# Side-chain swaps in an antibody against a prolyl isomerase

A tyrosine sits on a loop of the target, a peptidyl-prolyl cis-trans isomerase, where the heavy and light chains of an antibody Fv both reach it. Beside it lies a hydrophobic pocket bordered by charged residues. The structures and binding effects described here are model predictions, not experimental findings.

Target sequence: MSNELQVVDIQPGNGKEVVKGALITTQYNGFLEDGTKFDSSYDRGRPFQCVIGTGRVIKGWDQGLMGMKVGGKRKLFVPAHLAYGDRQIGAHIKPNSNLIFEIELLEVLTRDD

Starting antibody: VH: QVQLVQSGAEVKKPGASVKVSCKASGYTFTDQDIHWVRQAPGQGLEWMGYIEPAEGYTNYHQNFKDRVTMTRDTSISTAYMELSRLRSDDTAVYYCARRGPPLTPEDDDIPWGQGTTVTVSS VL: DIVMSQSPSSLSASVGDRVTITCKSSQSIYDSNFDKNFLAWYQQKPGKSPKLLIYWASTRASGVPDRFSGSGSGTDFTLTISSLQPEDFATYYCQQSRSGYTFGQGTKLEIK

This is the structural model for those sequences.
């Protein structure tokens, strides 16, 4: 079990690149190490948007999605200290849980419009 | 636009139960948590707990854990808060409020219901 | 439980005044995973639902006028209204969301 963020590109993108402060649109699945799915934008039926690199999402996302390109798919292994730490989140994320994300990048928007 | 519309005022006797409803519209109900907050006359806000509508997971404040039940019906986008064994000091306005999912722990907009007055008197 | 203590309990002021309201938590509400203090400020007028003003201690919510500002970190937080307007007379609450969602007891701001 690693104490470091692990980033694996499943599919390289060919579009606009994620940079700090961009508004990104993703599809994702989130899993515990045992394979339990705790969250999914697919299950909710709509993509997830966030501003990246500015502390609006867990550190594993802010660090792990940097440089990703639209059309890409990435797998992240996020140790607890880069996720939710000692917090209980919902039904599934117990304190000190390591998380696994599968992320597809659909869109990147920057201030330059 | 997001709306949370609560059920109407209730008058109850000590020892009874009350069930307040909160109907959501303008967003996908299962995407976000519903929190319940109450306010006794002339008093401050008191957080009671929340429900995650997708799976029905609940987290209750310790002061209410023995008497509160939070549920939802996803088919009609409605959350419920039931408080049992009512006492006169449970007289309050009860609010529902929507908050964001776990991945983004902040909300820059928190819609609130209009409040439901529950009066407990003999 | 993280206990939130506000001061003062009530305050009288005039239009145009600068006011400050403080909030102290019984333990740190800084979250190192997000590098944020999980502190919010709400405004509530009589008969109305609360309205979010500030989140993450210092970030204004959408549509909130610039005269409202938040500051502080760890356990000590301040809401400042730089120049009171007639519509600002209300009760103000802080809330932590680091562990649970507990509110301060409120500060009533009255017109002098």
């Amino acid at each position: 079990m690693s104490n470091e963020l692990q980033v694996v590109d499943i599919q390289p993108g060919n579009g606009k690149e994620v940079v700090k402060g961009a508004l990104i649109t993703t599809q994702y699945n989130g899993f515990l190490e045992d394979g339990t799915k705790f969250d999914s934008s697919y299950d909710r039926g709509r993509p997830f948007q966030c501003v990246i690199g500015t502390g609006r999402v867990i550190k594993g996302w802010d660090q792990g999605l940097m440089g990703m390109k639209v059309g890409g798919k990435r797998k992240l292994f996020v140790p607890a200290h880069l996720a939710y730490g000692d917090r209980q989140i919902g039904a599934h994320i117990k304190p000190n849980s390591n998380l696994i994300f599968e992320i597809e990048l659909l869109e990147v928007l920057t201030r330059d419009d | 636009q997001v709306q949370l519309v609560q059920s109407g005022a209730e008058v109850k006797k000590p020892g009874a139960s009350v069930k307040v409803s909160c109907k959501a519209s303008g967003y996908t109900f299962t995407d976000q948590d519903i929190h319940w907050v109450r306010q006794a006359p002339g008093q401050g806000l008191e957080w009671m707990g929340y429900i995650e509508p997708a799976e029905g997971y609940t987290n209750y404040h310790q002061n209410f854990k023995d008497r509160v039940t939070m549920t939802r019906d996803t088919s009609i986008s409605t959350a419920y808060m039931e408080l049992s064994r009512l006492r006169s000091d449970d007289t309050a306005v009860y609010y529902c409020a929507r908050r964001g999912p776990p991945l983004t722990p902040e909300d820059d907009d928190i819609p609130w219901g209009q409040g439901t007055t529950v009066t407990v008197s003999s | 439980d993280i206990v939130m203590s506000q001061s003062p309990s009530s305050l009288s002021a005039s239009v145009g005044d600068r006011v400050t309201i403080t909030c102290k938590s019984s333990q740190s509400i800084y979250d190192s995973n997000f590098d944020k203090n999980f502190l919010a400020w709400y405004q509530q007028k009589p008969g109305k639902s609360p309205k979010l003003l500030i989140y993450w201690a210092s970030t204004r919510a959408s549509g909130v006028p610039d005269r409202f500002s938040g500051s502080g970190s760890g356990t000590d937080f301040t809401l400042t209204i730089s120049s009171l307007q007639p519509e600002d007379f209300a009760t103000y609450y802080c809330q932590q969301s680091r562990s649970g969602y507990t509110f301060g007891q409120g500060t009533k701001l009255e017109i002098k």

Antibody residues are labelled heavy or light, and all others belong to the target. Numbering runs sequentially along each chain. Each mutant is compared with the parent sequence, meaning the best design so far.

## Light N33D

In simulations of the complex, the light N33D mutant binds far less favorably than the parent sequence. Light Asn33, in CDR-L1, hydrogen-bonds to the backbone of Ala80, His81 and Ala83 and rests against Tyr84. The mutant has no reliable pose, but aspartate cannot donate hydrogen bonds and probably sits poorly beside backbone carbonyls.

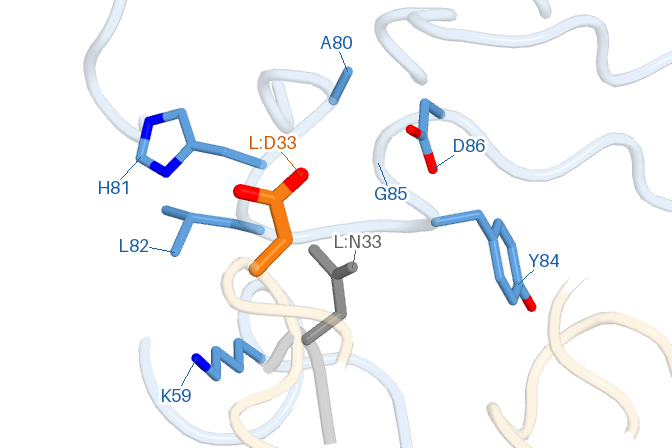
Light N33D, with the old side chain gray, the new one orange and target residues, including Ala80, His81 and Tyr84, blue. Dashes in these pictures mark polar contacts in a single prediction; some don't hold up in repeat predictions, and the text doesn't count them.

## Light R98H

The modelled interface after light R98H is much less stable. Light Arg98, in CDR-L3, forms a salt bridge with Asp86 and a backbone hydrogen bond with Arg87, lying against it despite their like charges. The mutant's placement is uncertain, though histidine, shorter and mostly neutral, seems unlikely to keep the bridge.

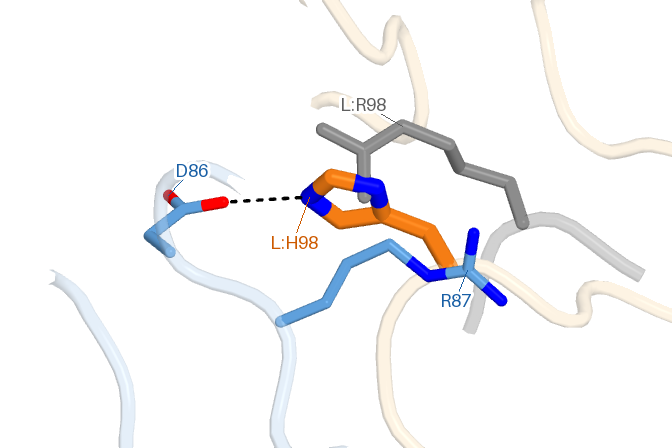
Light R98H beside target Asp86 and Arg87.

## Light N33W

With light N33W installed, the antibody is predicted to be a far inferior binder. No trustworthy structure emerges. Tryptophan may be too bulky for the space where asparagine meets the backbone of Ala80, His81 and Ala83. Together with the aspartate result, this suggests that both size and hydrogen bonding matter here.

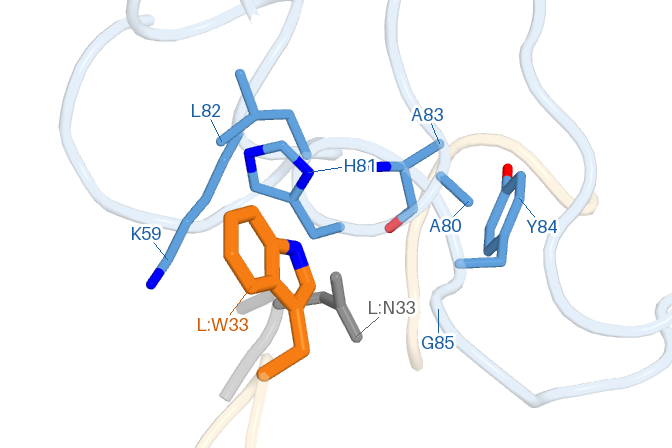
Light N33W near target Ala80, His81, Ala83 and Tyr84.

## Heavy T104Q

The computed outcome of heavy T104Q is a gain in binding. Heavy Thr104, in CDR-H3, touches Phe48 and hydrogen-bonds to the Arg56 backbone. Glutamine gives up that bond but spans Phe48 and Val57, while heavy Pro102 settles against Tyr84 and heavy Leu103 against Ile58. Closer packing appears to outweigh the lost bonding, which includes light Asn33's link to the Ala83 backbone. The swap joins the parent sequence.

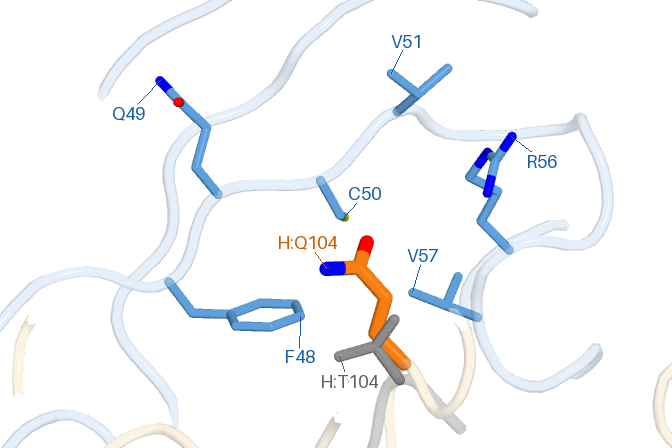
Heavy T104Q with target Phe48, Arg56 and Val57.

## Heavy E52D

In simulations, the heavy E52D mutant binds about as favorably as the parent sequence. Heavy Glu52, in CDR-H2, only grazes Gly90, and aspartate makes no lasting contact. Elsewhere, heavy Glu55 gains a hydrogen bond to His92 as heavy Thr28 loses its bond to Arg46. Glutamate stays.

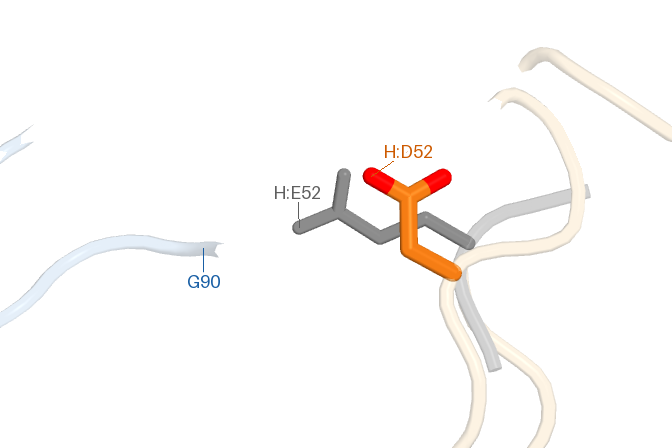
Heavy E52D near target Gly90.

## Light R98Y

After light R98Y, the interface is expected to be far less stable. The complex cannot be modelled with confidence, but tyrosine has no positive charge to offer Asp86. Since histidine also fares badly, arginine's charge and reach are the likely requirements.

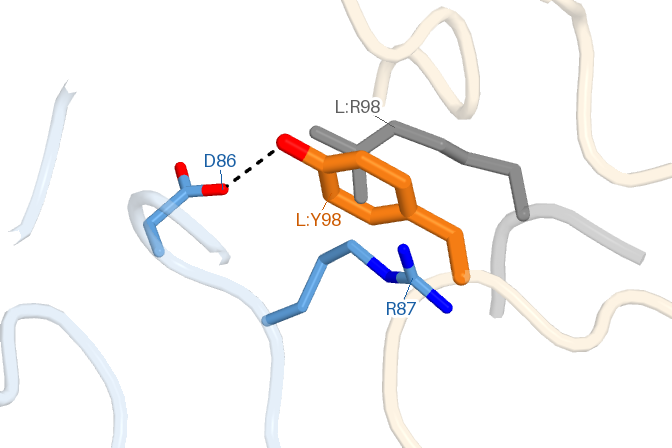
Light R98Y alongside target Asp86 and Arg87.

## Heavy E55D

With heavy E55D in place, the antibody is predicted to be a roughly equivalent binder. In the current parent sequence, heavy Glu55 of CDR-H2 merely brushes Phe38 and His92. Aspartate has no steady partner, but there seems to be little to lose. The swap is not kept.

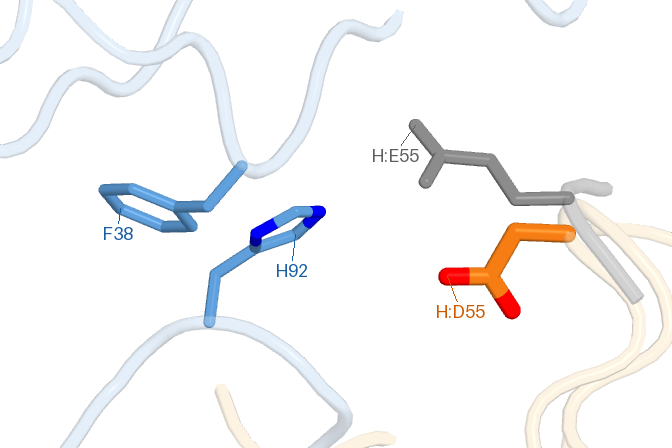
Heavy E55D near target Phe38 and His92.

## Heavy E55Y

The predicted result of heavy E55Y is stronger binding. Where glutamate hardly engages the target, tyrosine lays its ring against Asp39 and Asp43 and hydrogen-bonds to Asp43 and the Ser40 backbone. A neutral donor plausibly suits this acidic patch better than another acid.

Heavy Thr30 and heavy Asp31 also gain contacts with Arg44, although heavy Tyr57 leaves Gly90 and Ala91 and light Asn33 loses its bond to Ala80. This mutant becomes the parent sequence.

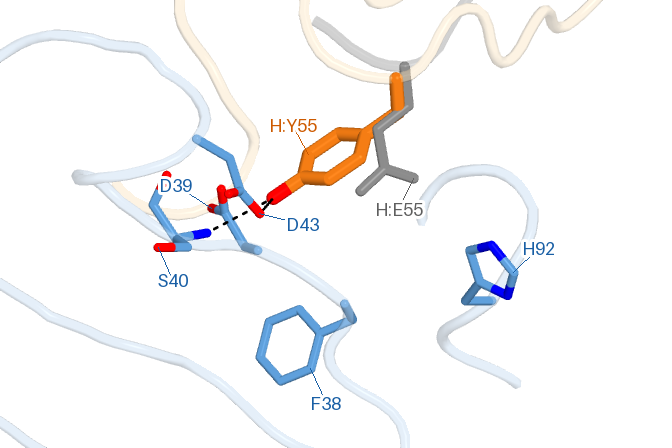
Heavy E55Y with target Asp39, Ser40 and Asp43.

## Heavy Y55F

In the simulated complex, the heavy Y55F mutant binds much less favorably than the parent sequence. Phenylalanine still leans on Asp39 and Asp43, but the hydrogen bonds to Ser40 and Asp43 vanish, and contacts around Arg44 rearrange. The swap removes only a hydroxyl, which points to that group as central to tyrosine's advantage.

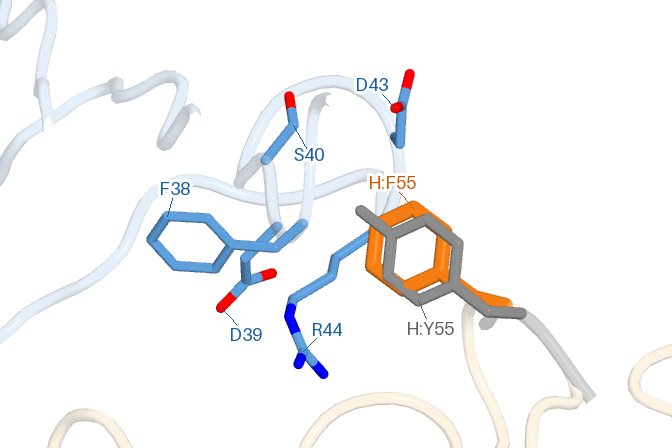
Heavy Y55F with target Asp39, Ser40, Asp43 and Arg44.

## Heavy D31G

The modelled interface after heavy D31G is more stable. Heavy Asp31, in CDR-H1, lies against Arg46 and forms a salt bridge with it. Glycine keeps only the backbone hydrogen bond to Arg44, while heavy Tyr57 regains contact with Ala91. These contacts do not readily explain the gain, though backbone freedom might help. The swap is carried forward.

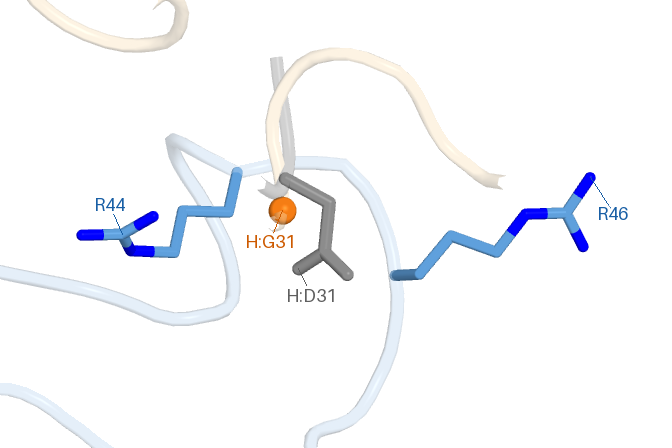
Heavy D31G beside target Arg44 and Arg46.

## Light F38W

Carrying light F38W, the antibody is expected to bind about equally well. Light Phe38, in CDR-L1, skims Arg87. The larger tryptophan presses against it, and light Ser97 adds a backbone hydrogen bond to the same arginine. The extra contact brings no clear benefit, so phenylalanine stays.

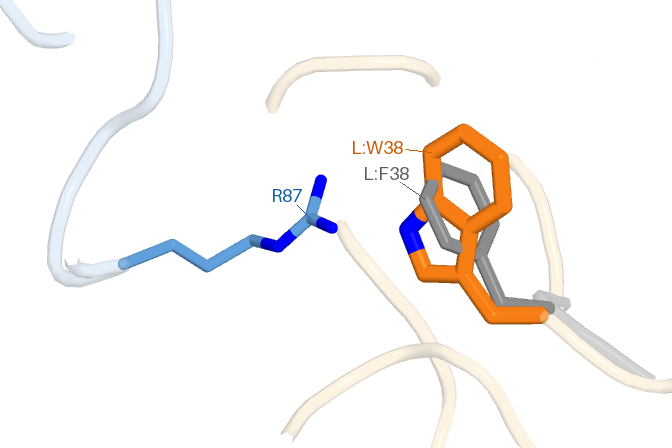
Light F38W next to target Arg87.

## Heavy P102E

The computed outcome of heavy P102E is no real change in binding. Like proline, glutamate at this CDR-H3 position contacts Tyr84 and Ile89, but it trades a backbone hydrogen bond to Tyr84 for a salt bridge with Arg87. Elsewhere, heavy Asp108 loses its bridge to Arg56 and heavy Tyr55 its bond to Ser40. The changes seem to cancel, and proline is retained.

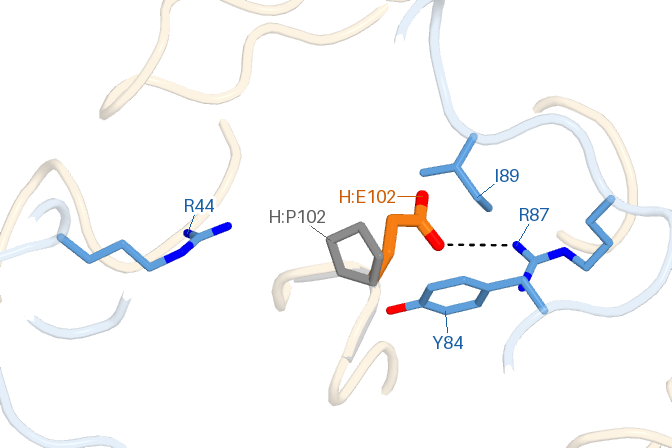
Heavy P102E among target Tyr84, Arg87 and Ile89.

## Heavy A54E

Simulations have the heavy A54E mutant binding less favorably than the parent sequence. Heavy Ala54, in CDR-H2, tucks against Arg44. Glutamate also reaches Asp43, and backbone hydrogen bonds from heavy Gly31 to Arg44 and heavy Pro102 to Tyr84 disappear. Added bulk and neighboring negative charges may nudge the loops out of position.

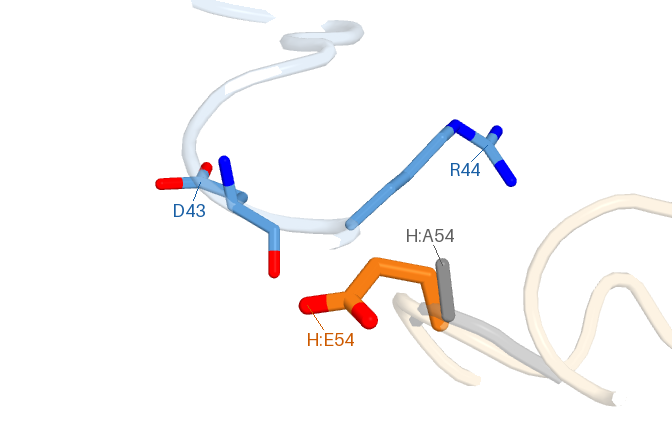
Heavy A54E beside target Asp43 and Arg44.

## Heavy L103E

The interface after heavy L103E is predicted to be less stable. Heavy Leu103 fills the pocket formed by Tyr28, Phe48, Ile58 and Trp61, with backbone hydrogen bonds to Ile58 and Tyr84. Glutamate abandons all of this for a salt bridge with Arg87, probably because burying a charge among hydrophobic side chains is costly.

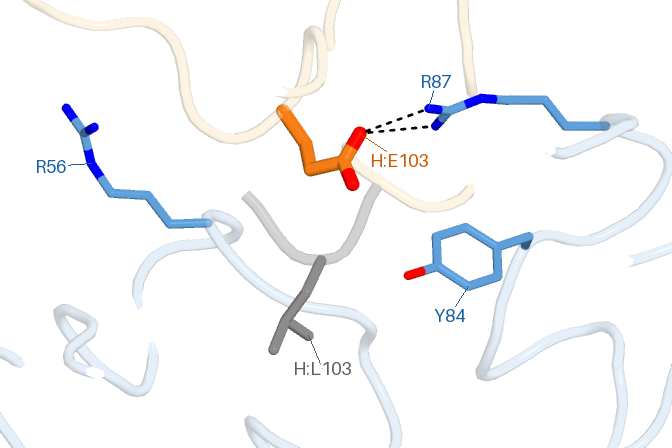
Heavy L103E, with the old binder laid onto the new pose, near target Arg56, Tyr84 and Arg87.

## Heavy E52D

With heavy E52D installed in the current parent sequence, the antibody is predicted to be a superior binder. Glutamate makes only glancing contact with Arg44 and Gly90, whereas aspartate forms a salt bridge with Arg44. Heavy Gly31 loses its bond to that arginine, and heavy Tyr57 slips off Ala91.

The same swap is neutral without heavy D31G+E55Y, so those changes may position the shorter acid to meet Arg44. Aspartate is kept.

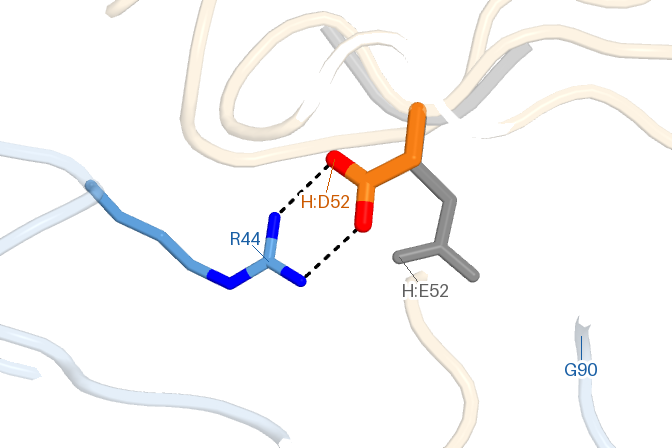
Heavy E52D with target Arg44 and Gly90.

## Light D35E

The modelled result of light D35E is essentially unchanged binding. Light Asp35, in CDR-L1, pairs with Lys59. Glutamate preserves that salt bridge and adds some packing, suggesting that charge matters more than length here. The parent sequence stands.

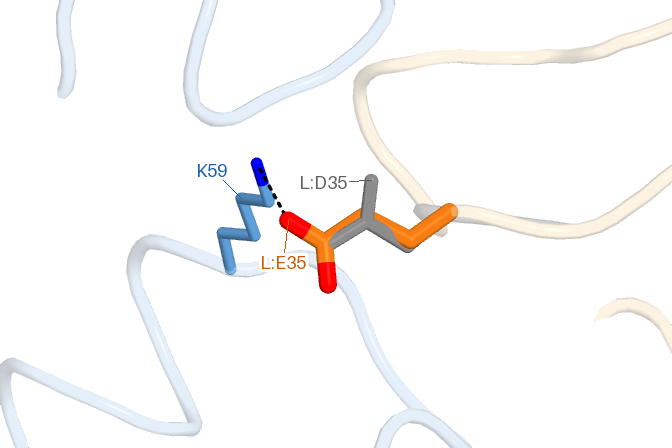
Light D35E beside target Lys59.

## Heavy D31G+E52D+E55Y+T104Q

The best design in the series carries heavy D31G+E52D+E55Y+T104Q and an unchanged light chain. Its interface is modelled confidently, and it is predicted to bind far better than the starting antibody.

Final sequence: VH: QVQLVQSGAEVKKPGASVKVSCKASGYTFTGQDIHWVRQAPGQGLEWMGYIDPAYGYTNYHQNFKDRVTMTRDTSISTAYMELSRLRSDDTAVYYCARRGPPLQPEDDDIPWGQGTTVTVSS VL: DIVMSQSPSSLSASVGDRVTITCKSSQSIYDSNFDKNFLAWYQQKPGKSPKLLIYWASTRASGVPDRFSGSGSGTDFTLTISSLQPEDFATYYCQQSRSGYTFGQGTKLEIK

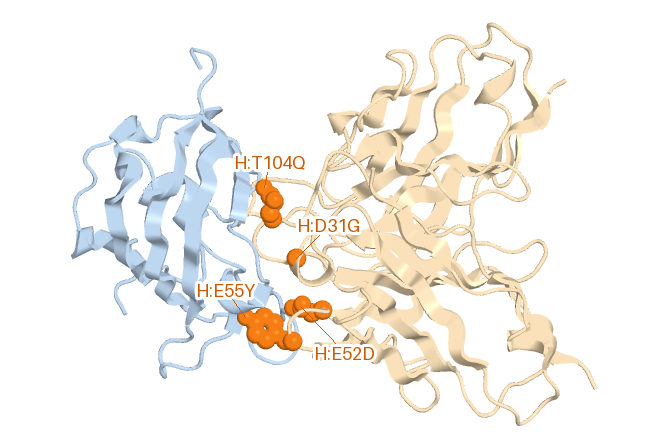
The whole final complex, with the target pale blue, the antibody pale orange and side chains that differ from the start as orange spheres.

## What this target wants

At the center, the predictions favor a hydrophobic side chain, heavy Leu103, in the pocket, with heavy Gln104 lying across Phe48 and Val57. Along the stretch from Asp39 to Arg44, they favor the hydroxyl-bearing ring of heavy Tyr55, a small heavy Ala54, glycine at heavy position 31 and, in that setting, the short acid of heavy Asp52.

On the loop around Tyr84, they favor the compact amide of light Asn33 against the backbone and the long, positive light Arg98 opposite Asp86. There is some latitude at light positions 35 and 38 and heavy position 102.

The predictions argue against placing an acid in the pocket or at heavy position 54, stripping the hydroxyl from heavy Tyr55, giving light position 33 negative charge or bulk, and replacing light Arg98 with a ring.